# Designing an antibody Fv against a plasmid stabilization system protein

The target is a plasmid stabilization system protein from Planctomycetota.

Target sequence: MKIHIKKSARKELMKLPDNILIKTFKTILSLSDNPYPGGFDKVEGKDNQLRLWIDKNYRILYGINSNKDRLDIVAIRHKSEKIYK

Starting Fv, numbered sequentially along each chain: VH: EVQLQESGPSLVKPSQTLSLTCSVTGDSVTSQRRSWIRKFPGNKLEYMGYIDSDGDTLYHPSLKSRISITRDTSKNQHYLQLSSVTTEDTATYYCANNESDYWGEGTLVTVSA VL: DIVLTQSPATLSVTPGDSVSLSCRASQSISDYLHWYQQKSHESPRLLIKYTDDLESGIPSRFSGSGSGTDFTLSINSVETEDFGMYFCQQAYFLPMTFGGGTKLEIK

Modelled complex:
């Protein structure tokens, strides 16, 4: 599956602690092979947005395009941050 | 401060429907995925299925014809129904959060004639 | 379904020993492996998520390692409170599955 990281998500990646950045890239690669791992969840109030914990403090927001050939990375957020922003 | 508590009958006869309630306090039942997991005699764990924030369900394929997971947002509860039970459904039943970081106390259900 | 094979089934140790518990997956699950502890008459307790991410409040003597198909839970200097059952769980493929468990008991 092709990977697209939104511009805003790329900025968020640059602010992550190094260990979290490594885990985030591992997660992105695993999602490109299987976008529906057992721990995924839907984002309440947002159609076609999914979330997955990458560790106990951070989660990734992502989506799959209609052709199911592209993984869109929307955000990487600390658990204290609002997902819908 | 999130608490999960299972309730329901401890004894069910074969061919009946097993019905359990999970009461959620300290959180909204719709805020995240809510799961049911059971532990058989002999320490075998089975992830039975879940209801997610949107109300969509996913079930273990071996249970799909017999299982229903539902919720009632006004009561802040979610429910497990397992139809056509046999003695092989004897287990301790747990409800759990999406991250499986909070589990209920568990309730033993025995299926016996 | 992904089969998780835990070994040994029982591990008898003296407090102060260091131990390793094995979990092997029937196919690669990336790093989507979680570890749980269950003591007698208690509910399971999450120890580690995603192979090596120690949960808040879990003592640092617990650690996890591995990737793909081979995973290890390590306990450095076992304490009396650590005796009980340990389960691994994979969260990469549906249905999510658990290992058969390892019983850690006093020698």
């Amino acid at each position: 599956m092709k990977i697209h990281i939104k511009k805003s998500a790329r900025k968020e990646l640059m602010k992550l602690p190094d260990n979290i950045l490594i885990k985030t890239f591992k997660t992105i690669l695993s999602l490109s092979d299987n976008p529906y791992p057992g721990g995924f969840d839907k984002v309440e109030g947002k159609d076609n947005q999914l979330r997955l914990w990458i560790d106990k403090n951070y989660r990734i927001l992502y989506g799959i395009n209609s052709n199911k050939d592209r993984l869109d990375i929307v955000a990487i957020r600390h658990k204290s941050e609002k997902i819908y922003k | 401060e999130v608490q999960l508590q299972e309730s329901g009958p401890s004894l069910v006869k074969p061919s009946q429907t097993l019905s359990l309630t999970c009461s959620v306090t300290g959180d909204s039942v719709t805020s995240q995925r809510r799961s049911w997991i059971r532990k058989f005699p002999g320490n075998k764990l089975e992830y039975m299925g879940y209801i997610d924030s949107d109300g969509d369900t996913l079930y273990h394929p071996s249970l799909k014809s017999r299982i229903s997971i539902t919720r009632d947002t006004s009561k802040n509860q979610h429910y497990l129904q397992l139809s056509s039970v046999t003695t092989e459904d004897t287990a301790t039943y747990y409800c759990a959060n999406n991250e499986s970081d909070y589990w209920g106390e568990g309730t033993l259900v025995t299926v016996s004639a | 379904d992904i089969v998780l094979t835990q070994s040994p089934a029982t591990l008898s140790v003296t407090p102060g020993d260091s131990v390793s518990l094995s979990c092997r997956a029937s196919q690669s699950i990336s790093d989507y492996l979680h570890w749980y502890q269950q003591k007698s008459h208690e509910s399971p307790r999450l120890l580690i998520k995603y192979t090596d991410d120690l949960e808040s409040g879990i003592p640092s003597r617990f650690s996890g390692s591995g990737s793909g198909t081979d995973f290890t839970l390590s306990i450095n200097s076992v304490e009396t409170e650590d005796f009980g059952m340990y389960f691994c769980q994979q969260a990469y493929f549906l249905p999510m599955t658990f290992g058969g468990g390892t019983k850690l008991e006093i020698k």

Every structure and every effect on binding described here is predicted by computation rather than measured.

## CDR-H2 and the light-chain loops

Round 1 makes heavy-chain D52Y + E99Y and light-chain M96E. Heavy-chain D52 forms a salt bridge with target K42, heavy-chain E99 hydrogen-bonds to target W53, and light-chain M96 rests on target G38.

Predicted binding is stronger, and this becomes the parent sequence. Heavy-chain Y52 lies across target F40, D41 and K42, while its neighbours S53 and D54 gain hydrogen bonds to that stretch. The other new side chains keep their partners, although the hydrogen bond to W53 and a few contacts elsewhere disappear. Broader coverage of the target loop may outweigh the lost salt bridge, but no single change is isolated.

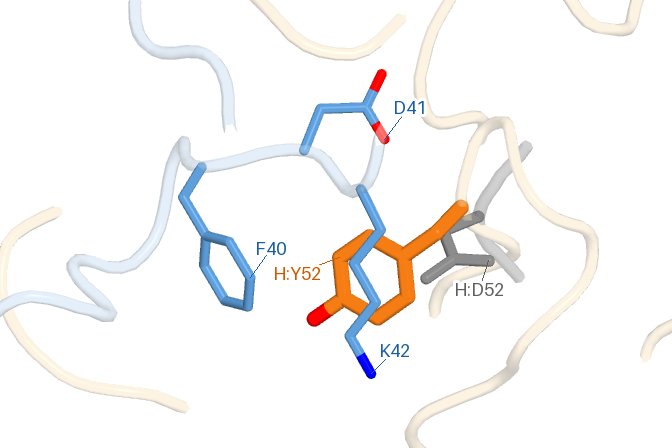
Heavy-chain D52Y beside target F40, D41 and K42, with the old side chain gray, the new one orange and target residues blue. These views use one predicted model apiece and draw its polar contacts as dashes; a bond that most other predictions lack is treated as absent in the text.

Round 2 tries light-chain D53S + L94W. D53 pairs with target K23 but sits near the like charge of target D55, and L94 touches target G38 and F40.

The modelled interaction is essentially unchanged, so the parent sequence stays. The serine hydrogen-bonds to K23, the tryptophan finds no lasting contact, and heavy-chain R33 and Y99 pick up target G39. Relief from repulsion and the added contacts may offset the losses.

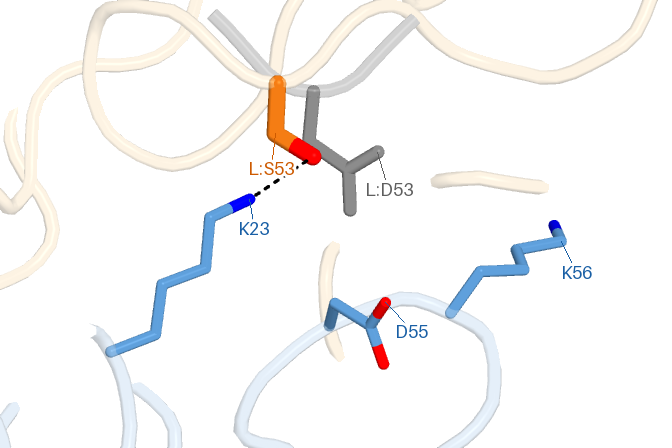
Light-chain D53S near target K23, D55 and K56.

Round 3 combines heavy-chain R33I + Y52D + D54W. R33 hydrogen-bonds to target G38 and D41, Y52 covers target F40 through K42, and D54 shares a backbone hydrogen bond with target K42.

Predicted binding is far weaker, and the Fv cannot be placed reliably. With no contacts to read, I can only suspect that too much of the hold on this loop is removed at once.

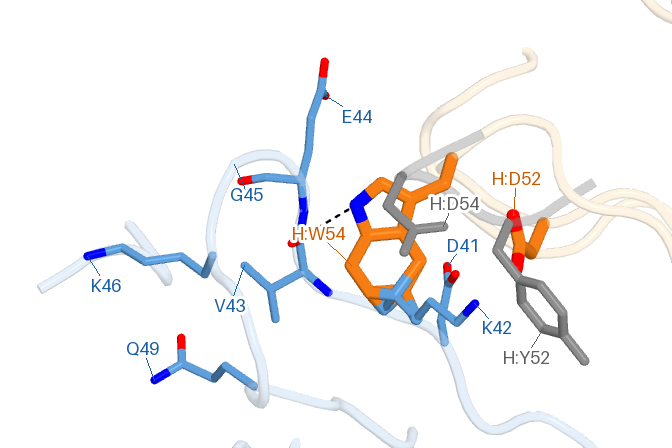
Heavy-chain D54W + Y52D with target D41 through K46 and Q49.

Round 4 introduces heavy-chain Y52H + Y99H, replacing the rings that lie on target F40 through K42 and on target W53, respectively.

Predicted binding holds about level, and the parent sequence is kept. Both histidines preserve that packing, and heavy-chain H52 adds hydrogen bonds to target D41 and the K42 backbone. A smaller, more polar ring seems able to do much the same job as tyrosine.

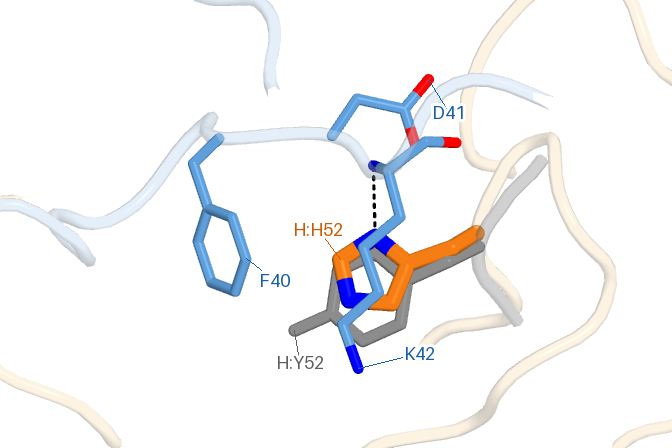
Heavy-chain Y52H against target F40, D41 and K42.

In round 5, heavy-chain Y52R + S53G accompanies light-chain L94V. The tyrosine spans target F40 through K42, the serine hydrogen-bonds to target D41, and the leucine meets target G38 and F40.

The modelled interaction gets much weaker, leaving no trustworthy arrangement of the complex. Arginine could be repelled by target K42, and glycine removes the hydroxyl that bonds to D41, though neither explanation is tested alone.

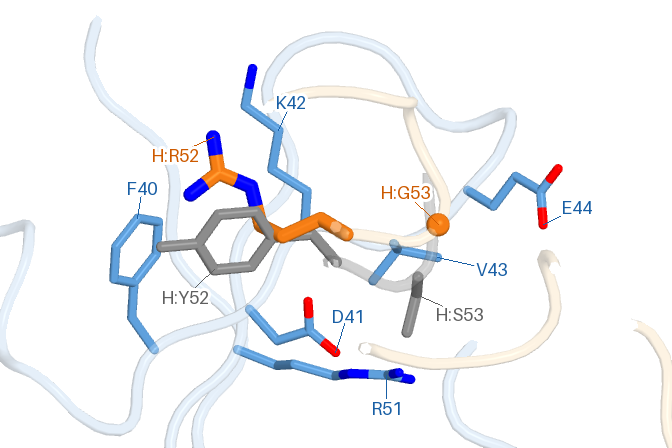
Heavy-chain Y52R + S53G with target F40 through E44 and R51.

Round 6 pairs heavy-chain Y52G with light-chain L94V, again changing the ring on target F40 through K42 and the leucine on target G38 and F40.

Here too predicted binding is far weaker, and the docking is uncertain. Retaining heavy-chain S53 is therefore not enough. Loss of the ring is a plausible cause, but the valine is also common to both rounds.

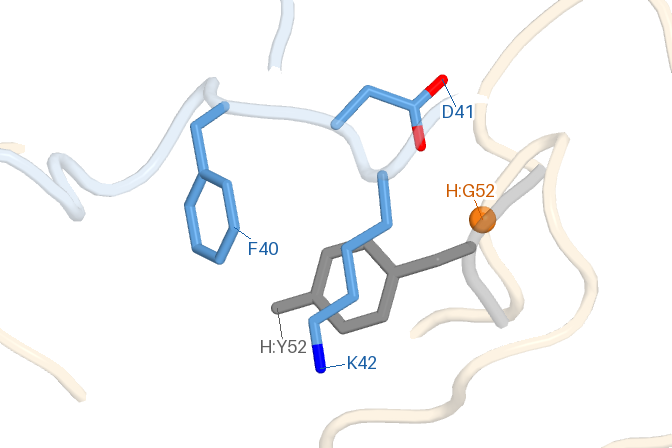
Heavy-chain Y52G, overlaid on the parent pose, with target F40, D41 and K42.

Round 7 brings heavy-chain S53R and light-chain D53Q + L54I. The serine bonds to target D41, the aspartate pairs with target K23, and the leucine has no persistent partner.

The result is a much weaker modelled interaction, with no dependable binding geometry. Since light-chain 53 gives up its charge in round 2 without a net penalty, I suspect the bulky arginine, which may not fit where serine does.

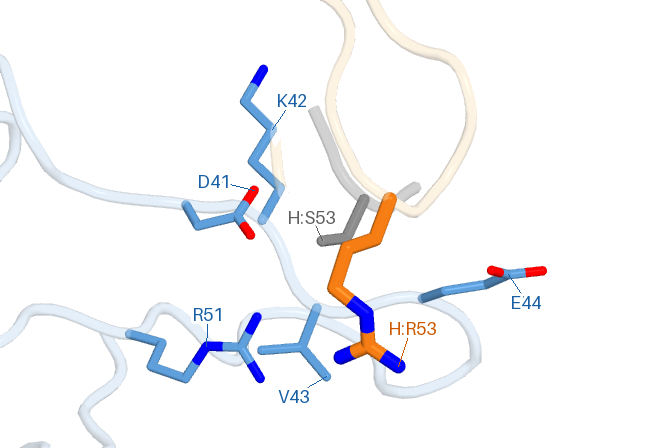
Heavy-chain S53R, superimposed on the parent pose, with target D41 through E44 and R51.

## Along the target's N34–K42 loop

Round 8 makes heavy-chain N98E and light-chain Y92N. N98 hydrogen-bonds to the backbone of target G39, while Y92 leans on target N34 and bonds to it through its own backbone.

Predicted binding weakens. The glutamate reaches target R51 and W53 but loses the G39 bond and approaches negatively charged target D41. The new light-chain asparagine keeps only the backbone bond. Repulsion and lost contacts probably cost more than the new salt bridge to R51 returns.

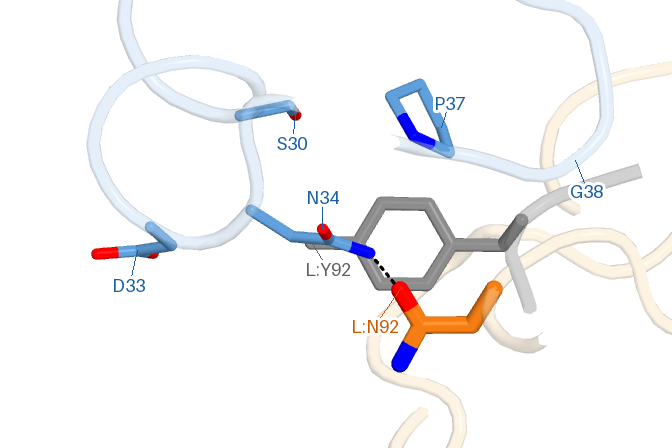
Light-chain Y92N among target S30, D33, N34, P37 and G38.

Round 9 tests heavy-chain Y52D + Y99N and light-chain E96M. The outgoing residues touch target F40 through K42, W53 and G38, respectively.

The modelled interaction gets weaker. Contact with W53 and G38 survives, but heavy-chain D52 reaches only target K42, and heavy-chain D54 loses its backbone bond there. This largely mirrors round 1, again suggesting that a salt bridge is a poor substitute for the ring.

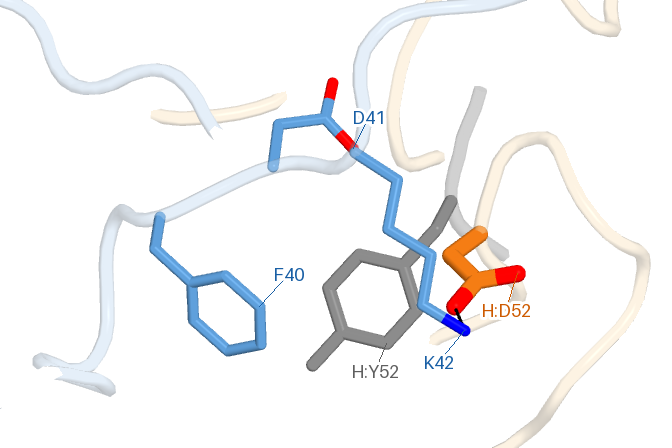
Heavy-chain Y52D beside target F40, D41 and K42.

Round 10 changes two tyrosines through heavy-chain Y52V and light-chain Y32K. The first covers target F40 through K42, and the second sits against target S30 and P37.

Predicted binding is weaker. Valine touches only K42 and lysine merely grazes S30. Both sites lose aromatic packing, which likely explains the decline despite a new salt bridge from heavy-chain D54 to target K42.

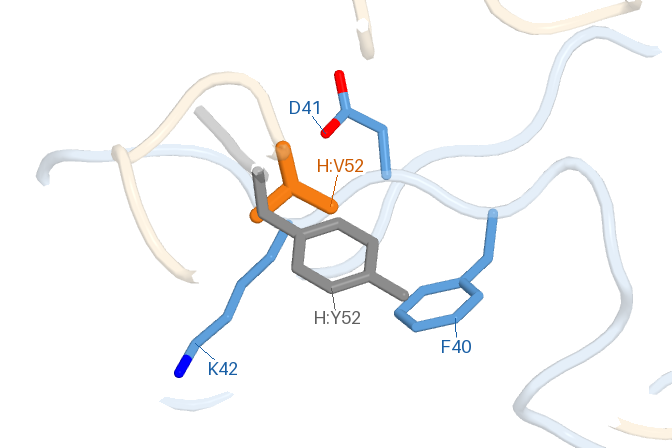
Heavy-chain Y52V facing target F40, D41 and K42.

## CDR-H3 and the surface around target W53

Round 11, still built on the round 1 design, makes heavy-chain D56G + Y99F and light-chain D31S. D56 forms a salt bridge with target K42, Y99 rests on target W53, and D31 has no stable contact.

The modelled interaction gets stronger, and all three changes enter the parent sequence. Phenylalanine stays on W53, neither the glycine nor the serine engages the target, and light-chain Y50 regains target I54. These contacts do not readily explain the gain, especially with a salt bridge gone.

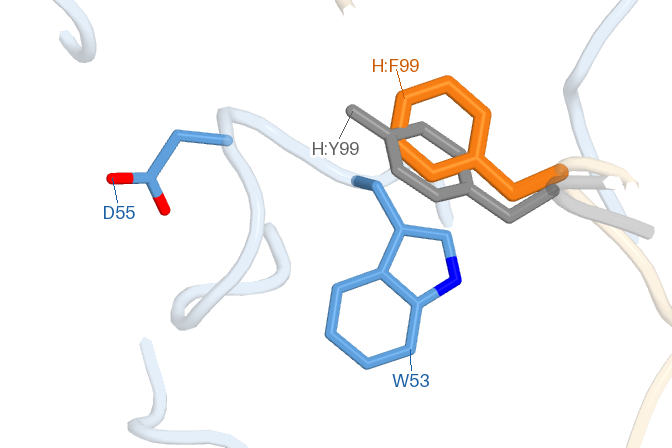
Heavy-chain Y99F with target W53 and D55.

Round 12 applies heavy-chain F99Y + S100G. F99 touches only target W53, and S100 makes no consistent contact.

Predicted binding is stronger, giving a new parent sequence. Heavy-chain Y99 now extends over target W53, D55 and K56 and hydrogen-bonds to the K56 backbone. The light chain gives up some contact with K56, but its D53 no longer crowds target D55. The earlier tyrosine lacks this reach, so the adjacent glycine may let the loop reposition the ring.

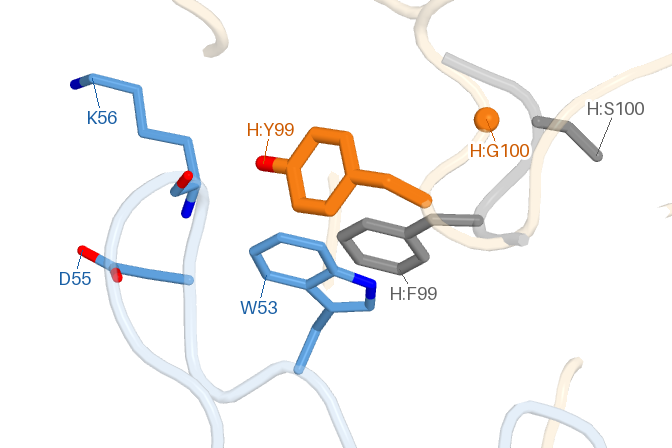
Heavy-chain F99Y + S100G alongside target W53, D55 and K56.

Round 13 combines heavy-chain Y99R with light-chain Y50F + A91F. Y99 holds target W53, D55 and K56. Y50 lies on target W53 and I54 and bonds to the W53 backbone, while A91 makes backbone bonds with target G38 and G39.

The modelled interaction becomes far weaker. Light-chain F91 keeps its backbone bonds, but heavy-chain R99 and light-chain F50 each lose a hydrogen bond and some packing. The two tyrosines probably matter because each offers both a flat surface and a hydroxyl for exposed target backbone.

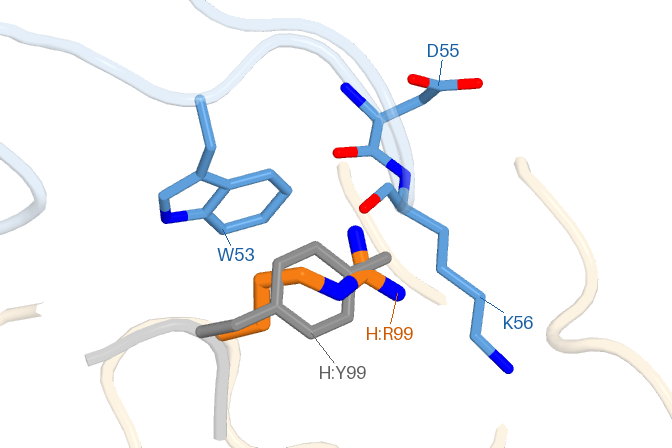
Heavy-chain Y99R near target W53, D55 and K56.

Round 14 tries heavy-chain S53K + Y99D and light-chain L94I. S53 now hydrogen-bonds to target D41, K42 and R51, Y99 covers target W53, D55 and K56, and L94 touches target G38.

Much weaker predicted binding follows. Isoleucine keeps G38, but lysine shifts toward target V43 and Y84, retaining only its backbone bond to D41, and aspartate scarcely reaches W53. Dismantling the serine's network and removing the ring could both contribute.

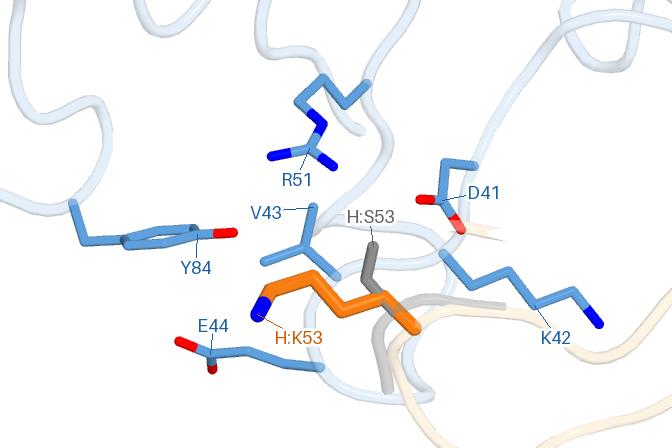
Heavy-chain S53K with target D41 through E44, R51 and Y84.

## CDR-H1, the CDR-H2 tip and CDR-L3

Round 15 introduces heavy-chain D54R and light-chain D53Y + A91I. D54 touches target K42 and E44, D53 pairs with target K23, and A91 bonds to the backbone of target G38 and G39.

Predicted binding is far weaker, and no convincing complex emerges. A branched isoleucine might disturb the close backbone approach, but without a reliable structure the three changes cannot be told apart.

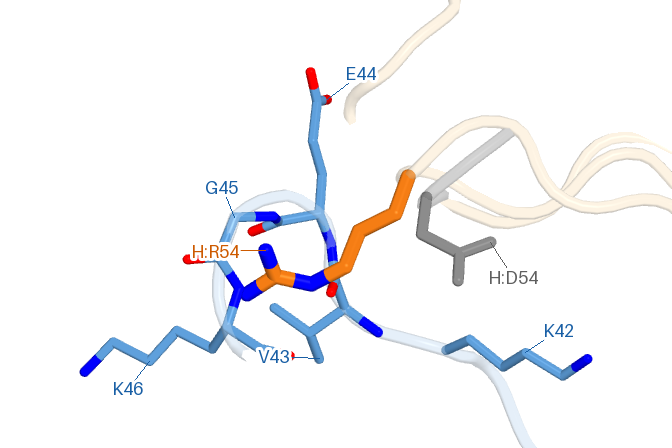
Heavy-chain D54R, placed on the parent pose, with target K42 through K46.

Round 16 makes heavy-chain D27M and light-chain Y92F. D27 has no regular target partner, whereas Y92 rests on target N34 and uses its backbone to bond to target N34 and G38.

The modelled interaction weakens. Phenylalanine preserves all these contacts and methionine adds none, so the contacts leave this result unexplained.

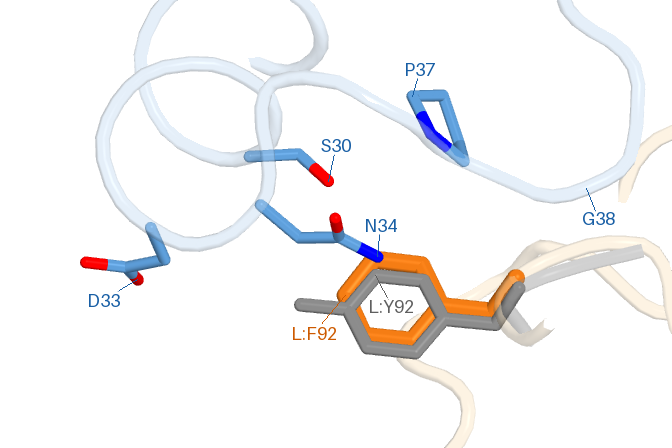
Light-chain Y92F among target S30, D33, N34, P37 and G38.

Round 17 joins heavy-chain Q32W + D54Y with light-chain L94N. Q32 brushes target D41, R51 and W53, D54 contacts target K42 and E44, and L94 sits on target G38.

Predicted binding comes out weaker. The tryptophan settles against target D41, R51, W53 and R59, and the tyrosine spreads over target K42 through G45. However, the asparagine only skims target Y36 and G38, and light-chain D53 again approaches target D55. Those costs may outweigh the added packing.

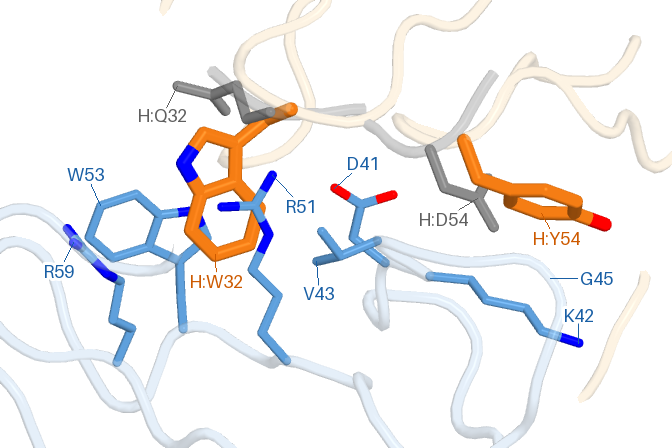
Heavy-chain D54Y + Q32W with target D41, K42, V43, G45, R51, W53 and R59.

## The interface as a whole

The best design comes from round 12, with predicted binding far stronger than at the start. It carries heavy-chain D52Y + D56G + E99Y + S100G and light-chain D31S + M96E.

Final Fv: VH: EVQLQESGPSLVKPSQTLSLTCSVTGDSVTSQRRSWIRKFPGNKLEYMGYIYSDGGTLYHPSLKSRISITRDTSKNQHYLQLSSVTTEDTATYYCANNYGDYWGEGTLVTVSA VL: DIVLTQSPATLSVTPGDSVSLSCRASQSISSYLHWYQQKSHESPRLLIKYTDDLESGIPSRFSGSGSGTDFTLSINSVETEDFGMYFCQQAYFLPETFGGGTKLEIK

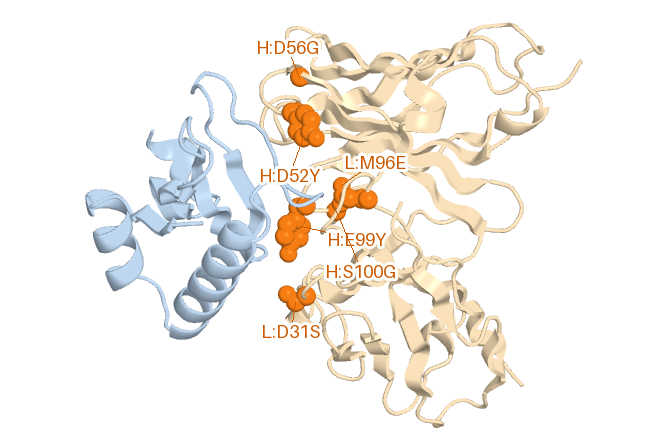
The whole final complex, with the target pale blue, the binder pale orange and side chains that differ from the start as orange spheres.

The predictions favor aromatic rings on two target patches. Heavy-chain 52 suits tyrosine, or apparently histidine, across target F40 through K42. Heavy-chain 99 suits a ring on target W53, with the best result from tyrosine followed by glycine, which also reaches target K56. Light-chain Y32, Y50 and Y92 appear worth keeping, although every round changes several residues and individual preferences remain inferences.

Around the rings, the models favor hydrogen bonds to the target's G38–K42 stretch from heavy-chain R33, S53, D54 and N98 and light-chain A91, with small side chains at heavy-chain 53 and light-chain 91. They argue against enlarging those small residues, trading the rings for charged or short side chains, and bringing acids close to target D41 or D55. An added salt bridge or a larger side chain is not enough by itself to strengthen predicted binding.